The target is an HdeA/HdeB family protein from Asticcacaulis.

Target sequence: MFGRLVMGMMLVAGAAQAQTAVPPAPVPQSSKQELEEFAKGCAAVYLMAADTAKGDDLSQAMVRGASTVDYYRQSTGLTAEQVNQAITDMRDRLTERLARNPQPSLKELRANCDAAFSRAGG

Starting binder: MKLSKSSKKQRKRNQRILKKFQEIVSKIAKNKGLKEKAKKELKAFKEGASSPAGKKSFLKFLNQ

Predicted starting complex, target first:
């Protein structure tokens, strides 16, 4: 073994770390609440995009919108009606904010949502 | 509450699209092959949304 065995033993005596009641939040990880808010926002974005989209773009918005809605439902435990109401409220909120401040545009907001799906492999 | 004709029409379209989202979710739950594809999409979304890229800007906009 190595001369760092003593130092490694003290640090690897992770019983002290395992005794911590609450680990610190993972730095690159989002909280459940942040993921739920993002999912609700993205579901509303895909709802709005599907209203005007055509062809393959419409198909993508529908599939990704449905997947995002399903995540939101599973994470929150809400009923279908409660989920639809929450997404409707978010759409109204986004509509008002875009009317006050058109940047970022709906297209840019959707790009943020699409990026989450594109990172699946990495 | 009085809604303009344009706003009422837009709300009806949005409700129709939301109904279709729920129908797609229901079809997925009934079909094991589609359920496995949906798991991949859900995993992809969760992994992508867990990183700060794009999400941070989006959430900031929502909290303005």
């Amino acid at each position: 073994m190595f001369g760092r065995l003593v130092m490694g033993m003290m640090l690897v005596a992770g019983a002290a770390q395992a005794q911590t009641a609450v680990p610190p939040a993972p730095v690159p990880q989002s909280s459940k609440q942040e993921l739920e808010e993002f999912a609700k926002g993205c579901a509303a974005v895909y709802l709005m995009a599907a209203d005007t989209a055509k062809g393959d773009d419409l198909s993508q918005a529908m599939v990704r919108g449905a997947s995002t809605v399903d995540y939101y439902r599973q994470s929150t435990g809400l009923t279908a009606e409660q989920v639809n109401q929450a997404i409707t409220d978010m759409r109204d909120r986004l509509t008002e904010r875009l009317a006050r401040n058109p940047q970022p545009s709906l297209k840019e907001l959707r790009a943020n949502c699409d990026a989450a799906f594109s990172r699946a492999g990495g | 509450m009085k809604l303009s004709k344009s706003s009422k029409k837009q709300r009806k379209r949005n409700q129709r699209i939301l109904k279709k989202f729920q129908e797609i979710v229901s079809k997925i739950a009934k079909n094991k092959g589609l359920k496995e594809k949906a798991k991949k999409e859900l995993k992809a979304f969760k992994e992508g949304a867990s990183s700060p890229a794009g999400k941070k800007s989006f959430l900031k906009f929502l909290n303005q």

Every structure and effect described here comes from a computer prediction, and none has been measured.

The first trial makes two replacements in the binder, L18N and K55N. L18, in helix 1, lies against the target's L47, N84 and I87. K55, in helix 3, forms a hydrogen bond to the target's S30 and a salt bridge to E34, and touches F38. The binder carrying both is predicted to roughly match the starting design, so neither is kept. N18 only grazes the target's N84, and N55 retains just F38. New contacts elsewhere, with the target's V63 and S67, may offset the losses.

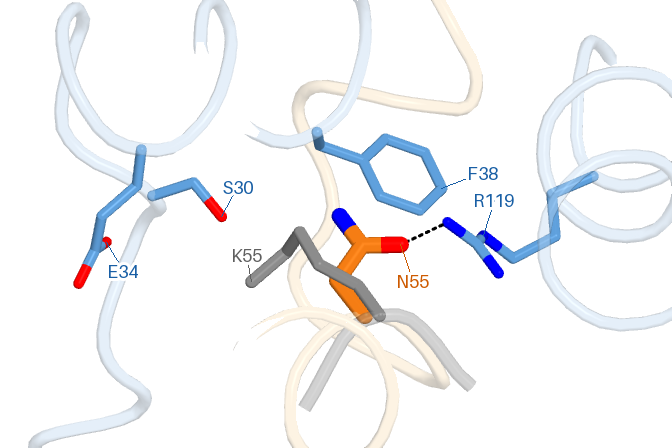
K55N beside the target's S30, E34 and F38, with the old side chain in gray, the new one in orange and target residues in blue. Throughout, dashed lines are the polar contacts of just the one model drawn; the discussion ignores those that don't recur across predictions.

The second trial, K55E, reverses the charge of the lysine that pairs with the target's E34. The complex is predicted to form about as readily, and the starting design stays. E55 still reaches the target's S30 and F38, but puts a negative charge close to E34. That this is tolerated suggests the salt bridge contributes little.

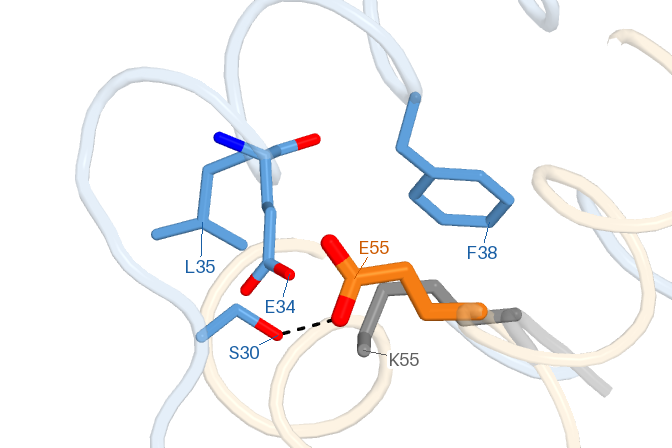
K55E with the target's S30, E34, L35 and F38.

Next, F45E and A53G are examined together. F45, in helix 2, sits among the target's F38, A39, Y71, A116 and F117, while A53, in a loop, brushes the target's R119. Predicted binding is greatly diminished, and both are dropped. The binder no longer has a reliable placement on the target. Burying a charge in so hydrophobic a pocket is a likely cause, though the glycine may also loosen the loop.

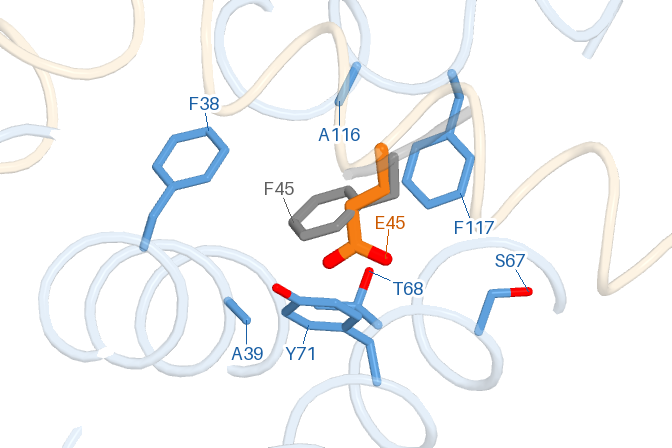
F45E among the target's F38, A39, Y71, A116 and F117.

The fourth trial pairs R11Y with A49T. R11, in helix 1, has no lasting contact with the target. A49, in helix 2, touches the target's F38 and hydrogen-bonds to S30 through its backbone. With both applied, binding is expected to be about maintained, and neither is adopted. Y11 finds the target's T88, while T49 keeps F38 but loses the bond to S30, possibly an even trade.

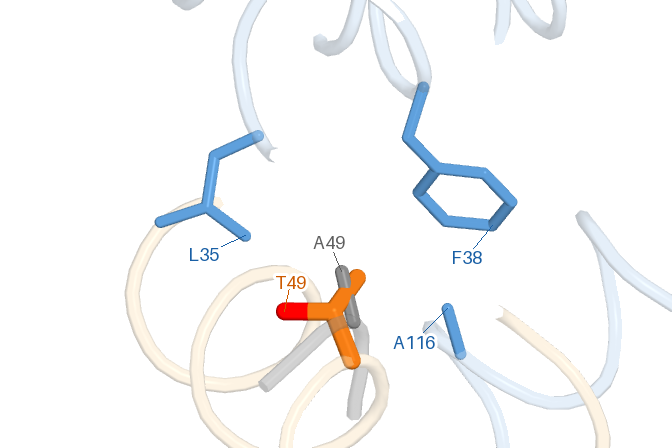
A49T near the target's L35, F38 and A116.

Then come G48N and F61W. G48, in helix 2, just skims the target's A116 and R119. F61, in helix 3, rests among the target's L94, R97, L98, P104 and L109. Where these replacements are made, predicted affinity climbs, and this becomes the best design so far. N48 leans on A116 and R119 and hydrogen-bonds to the backbone of A116, as the backbone of the binder's F45 now does too. W61 meets the same neighbors as before with a larger ring. Either the polar anchor or fuller packing could be responsible.

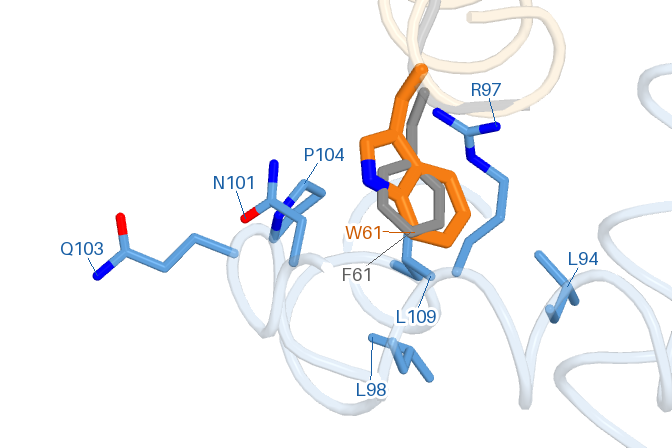
F61W among the target's L94, R97, L98, P104 and L109.

The sixth trial tries F45L and L59I. F45 now contacts the target's F38, A39, C42, A116 and F117, and L59, in helix 3, lies along the target's E34 and E37. This binder is predicted to underperform the best design so far by a wide margin and is discarded. No dependable bound arrangement emerges. Leucine may be too small to stand in for the ring, although the isoleucine could share the blame.

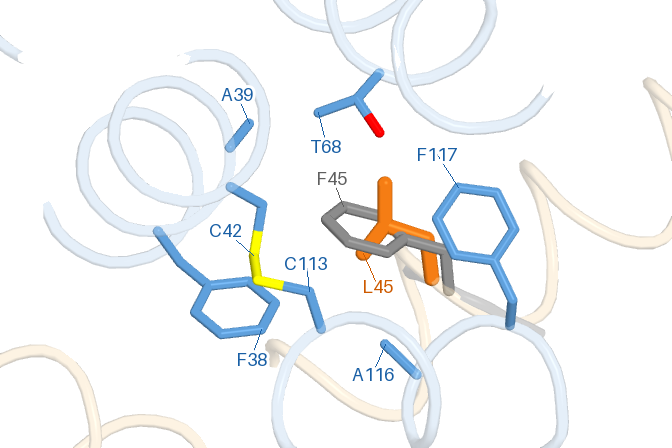
F45L with the target's F38, A39, C42, A116 and F117.

L18I and Q64K follow. L18 touches the target's N84 and I87, and Q64, the binder's last residue, makes a backbone hydrogen bond to the target's R97. Upon these replacements, the modelled complex forms less readily, so they are left behind. K64 preserves its bond, but I18 loses I87, and the binder's neighboring I17 loses the target's A50 and M62. Helix 1 may be seated less well, though this trial cannot separate the two changes.

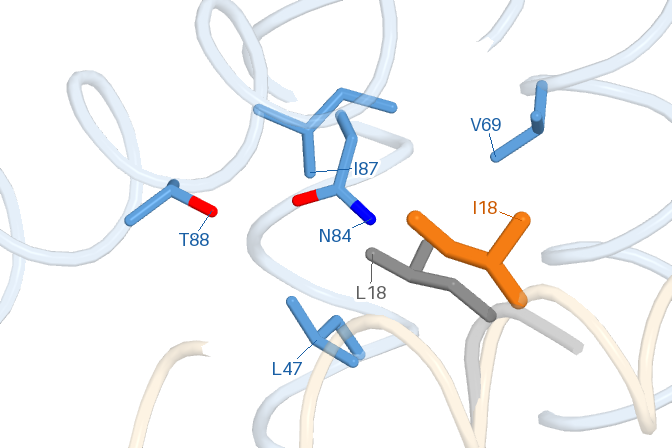
L18I near the target's L47, N84 and I87.

Here F45Y and A49S are examined. Both helix 2 residues touch the target's F38, with F45 also reaching A116 and F117. Predicted binding is sharply diminished, and the pair is set aside. The variant has no trustworthy position on the target. Each replacement adds a hydroxyl at a largely nonpolar patch. Since threonine was tolerated at position 49, tyrosine is the stronger suspect, perhaps because its hydroxyl lacks room or a partner.

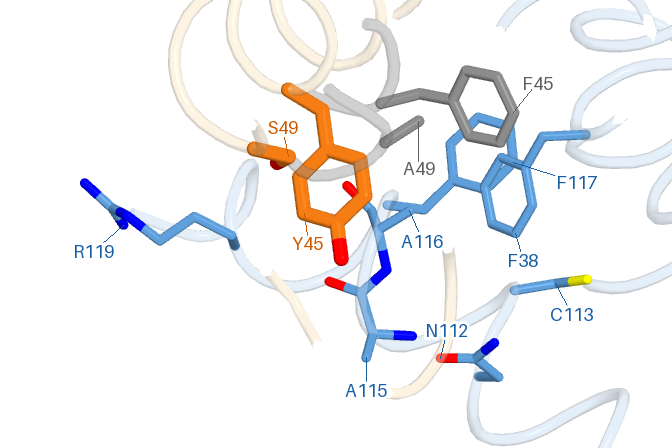
F45Y and A49S, laid onto the earlier design's pose, near the target's F38, A116, F117 and R119.

The ninth trial is L42I alone, at a helix 2 leucine that touches the target's Y71. With it applied, binding is expected to be enhanced, and it joins G48N and F61W in the best design so far. I42 keeps Y71 and adds the target's S67 and F117. Isoleucine is the same size as leucine but branches closer to the backbone, which seems to fit this surface better.

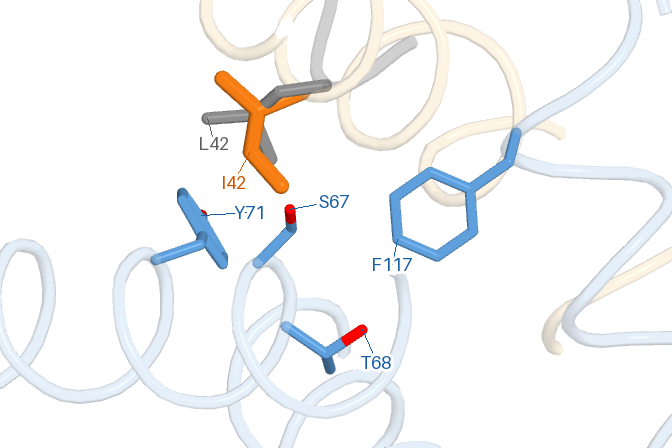
L42I with the target's S67, T68, Y71 and F117.

One helix turn along, K46R replaces a lysine lying against the target's L35 and Y71. Where it is made, predicted affinity slips, and the lysine stays. R46 hardly reaches either residue, and the binder's Q10 loses its hydrogen bond to the target's R91. The charge is unchanged, so shape is the likelier issue: lysine's slim hydrocarbon stem may settle here more easily than arginine with its broad head.

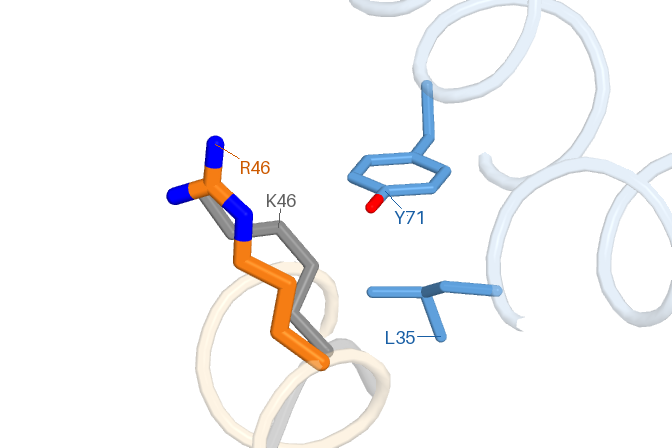
K46R beside the target's L35 and Y71.

L18I now returns by itself, with L18 contacting the target's L47, N84 and I87. The resulting binder is predicted to underperform the best design so far, so leucine remains. I18 touches the same residues, and other contacts are both gained and lost, which leaves no clear explanation. Isoleucine's weaker preference for helices may play a part. The swap that helps at position 42 evidently does not transfer here.

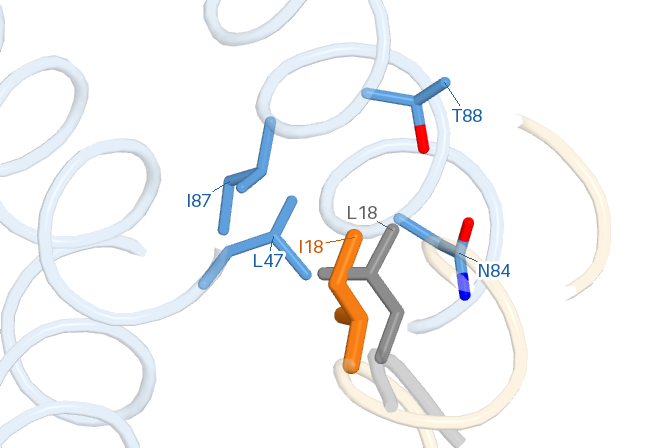
L18I with the target's L47, N84, I87 and T88.

The twelfth trial is E41A, at a helix 2 glutamate that only lightly touches the target's R64 and F117. Upon this replacement, the complex is predicted to form far less readily, and E41 is retained. A41 sits against F117, and the modest contact changes elsewhere do not account for so large a drop. One possibility is that the glutamate's attraction to R64 matters even without close contact.

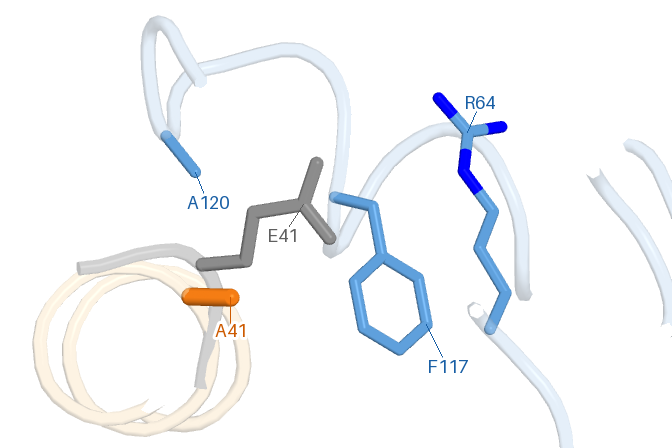
E41A near the target's R64, F117 and A120.

Next S4F is examined, in the loop at the binder's N-terminus, where the serine makes no consistent contact with the target. Predicted binding is enhanced, and F4 is carried into the best design so far. The ring lies on the target's T95 and E96, and the binder's S6 gains a hydrogen bond to the target's D92, although Q10 loses its bond to R91. A large side chain probably gives this end of the binder a foothold and extends the interface.

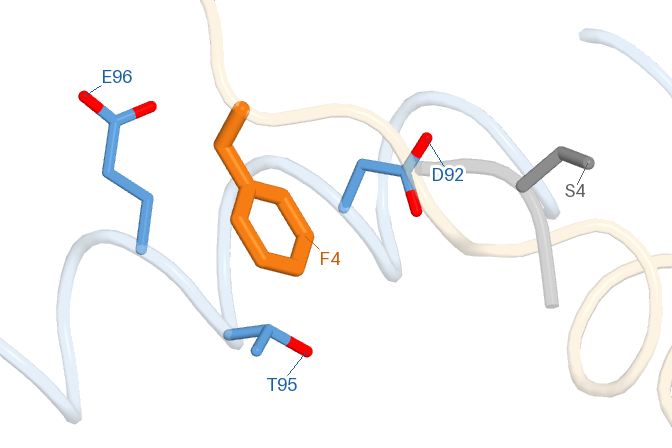
S4F beside the target's D92, T95 and E96, with the old binder laid onto the new pose.

The fourteenth trial combines L18E and E41G. At this stage L18 touches the target's N84, and E41 grazes the target's R64 and F117. With both applied, expected binding is severely reduced, and neither is kept. The prediction cannot place the binder with any certainty. Losing E41 was already costly by itself, and glycine may also weaken helix 2, so the effect of a charge at position 18 remains unclear.

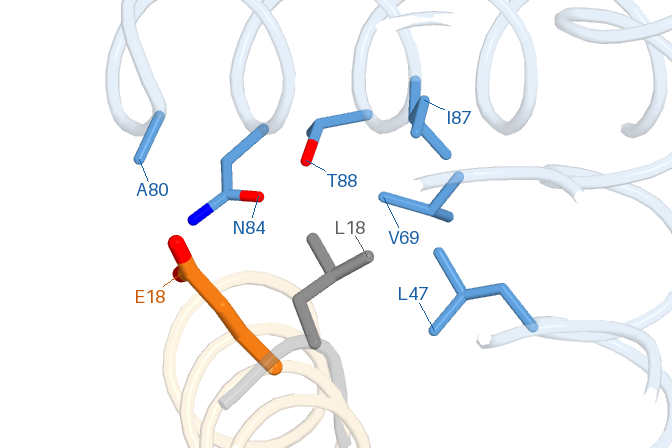
L18E, laid onto the earlier design's pose, near the target's L47, N84 and I87.

F21L changes a helix 1 residue that spans the target's Y46, M62, G65, A66 and V69. Where it is made, predicted affinity falls steeply, so F21 stays. L21 holds on to only M62 and A66. Small residues such as the target's G65 leave a hollow on a helix surface, and leucine apparently cannot fill it as the ring does.

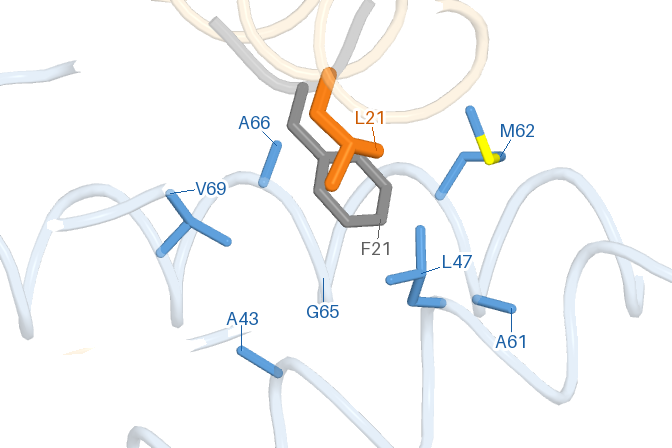
F21L among the target's L47, M62, G65, A66 and V69.

The sixteenth trial, F45Q, replaces only the ring lodged among the target's F38, A39, C42, A116 and F117. This binder is predicted to fall far short of the best design so far and is not taken forward. Again no convincing bound position is found, and this time position 45 alone is responsible. Together with the glutamate, leucine and tyrosine variants, this suggests a pocket that needs both the shape and the wholly nonpolar character of phenylalanine.

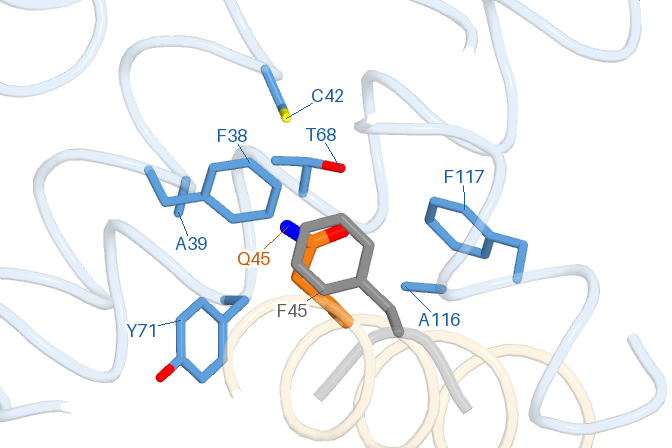
F45Q with the target's F38, A39, C42, A116 and F117.

Then K55A and S57A are made in helix 3. K55 forms a salt bridge with the target's E34, while S57 has no persistent target contact. Upon these replacements, the modelled complex forms more readily, and both are kept. A55 nestles against the target's E34 and F38, and A57 still makes no regular contact. The binder's L18 and F21 also pick up the target's L47. Alanine favors helices, so either change may steady helix 3, and the binder's K56, which pairs with E34 in this design, may make K55 dispensable.

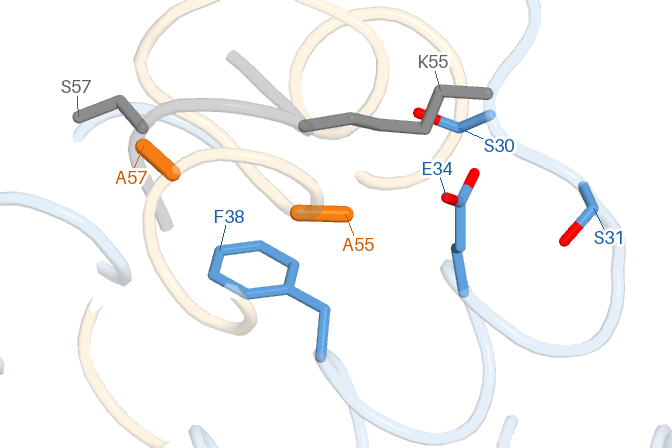
K55A and S57A near the target's S30, S31, E34 and F38.

This last design is the best overall. It carries S4F, L42I, G48N, K55A, S57A and F61W, and it is predicted to bind far better than the starting binder, with a confidently modelled interface.

Final binder: MKLFKSSKKQRKRNQRILKKFQEIVSKIAKNKGLKEKAKKEIKAFKENASSPAGAKAFLKWLNQ

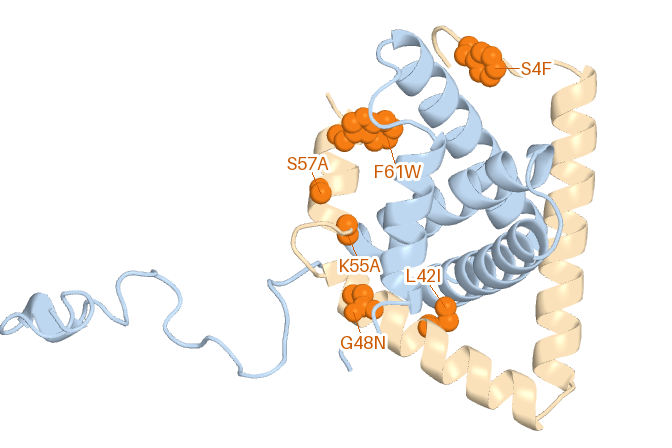
The whole final complex, with the target in pale blue, the binder in pale orange and the side chains that differ from the start as orange spheres.

For this target, the predictions favor a binder anchored by two phenylalanines: F21 over the target's M62, G65, A66 and V69, and F45 among its F38, A39, A116 and F117. Around them, they prefer leucine to isoleucine at binder position 18, isoleucine to leucine at 42 and lysine to arginine at 46. Glutamate at 41 matters more than its contacts suggest, and phenylalanine at 4 usefully reaches the target's T95.

Two further changes are favored as pairs, with the credit unresolved. One is asparagine at 48, bonding to the backbone of the target's A116, with tryptophan at 61 by the target's L94, P104 and L109. The other is alanine at both 55 and 57, and position 55 appears to need no positive charge. The changes to avoid, by these predictions, are shrinking either anchoring ring, adding polarity at 45 and removing the glutamate at 41.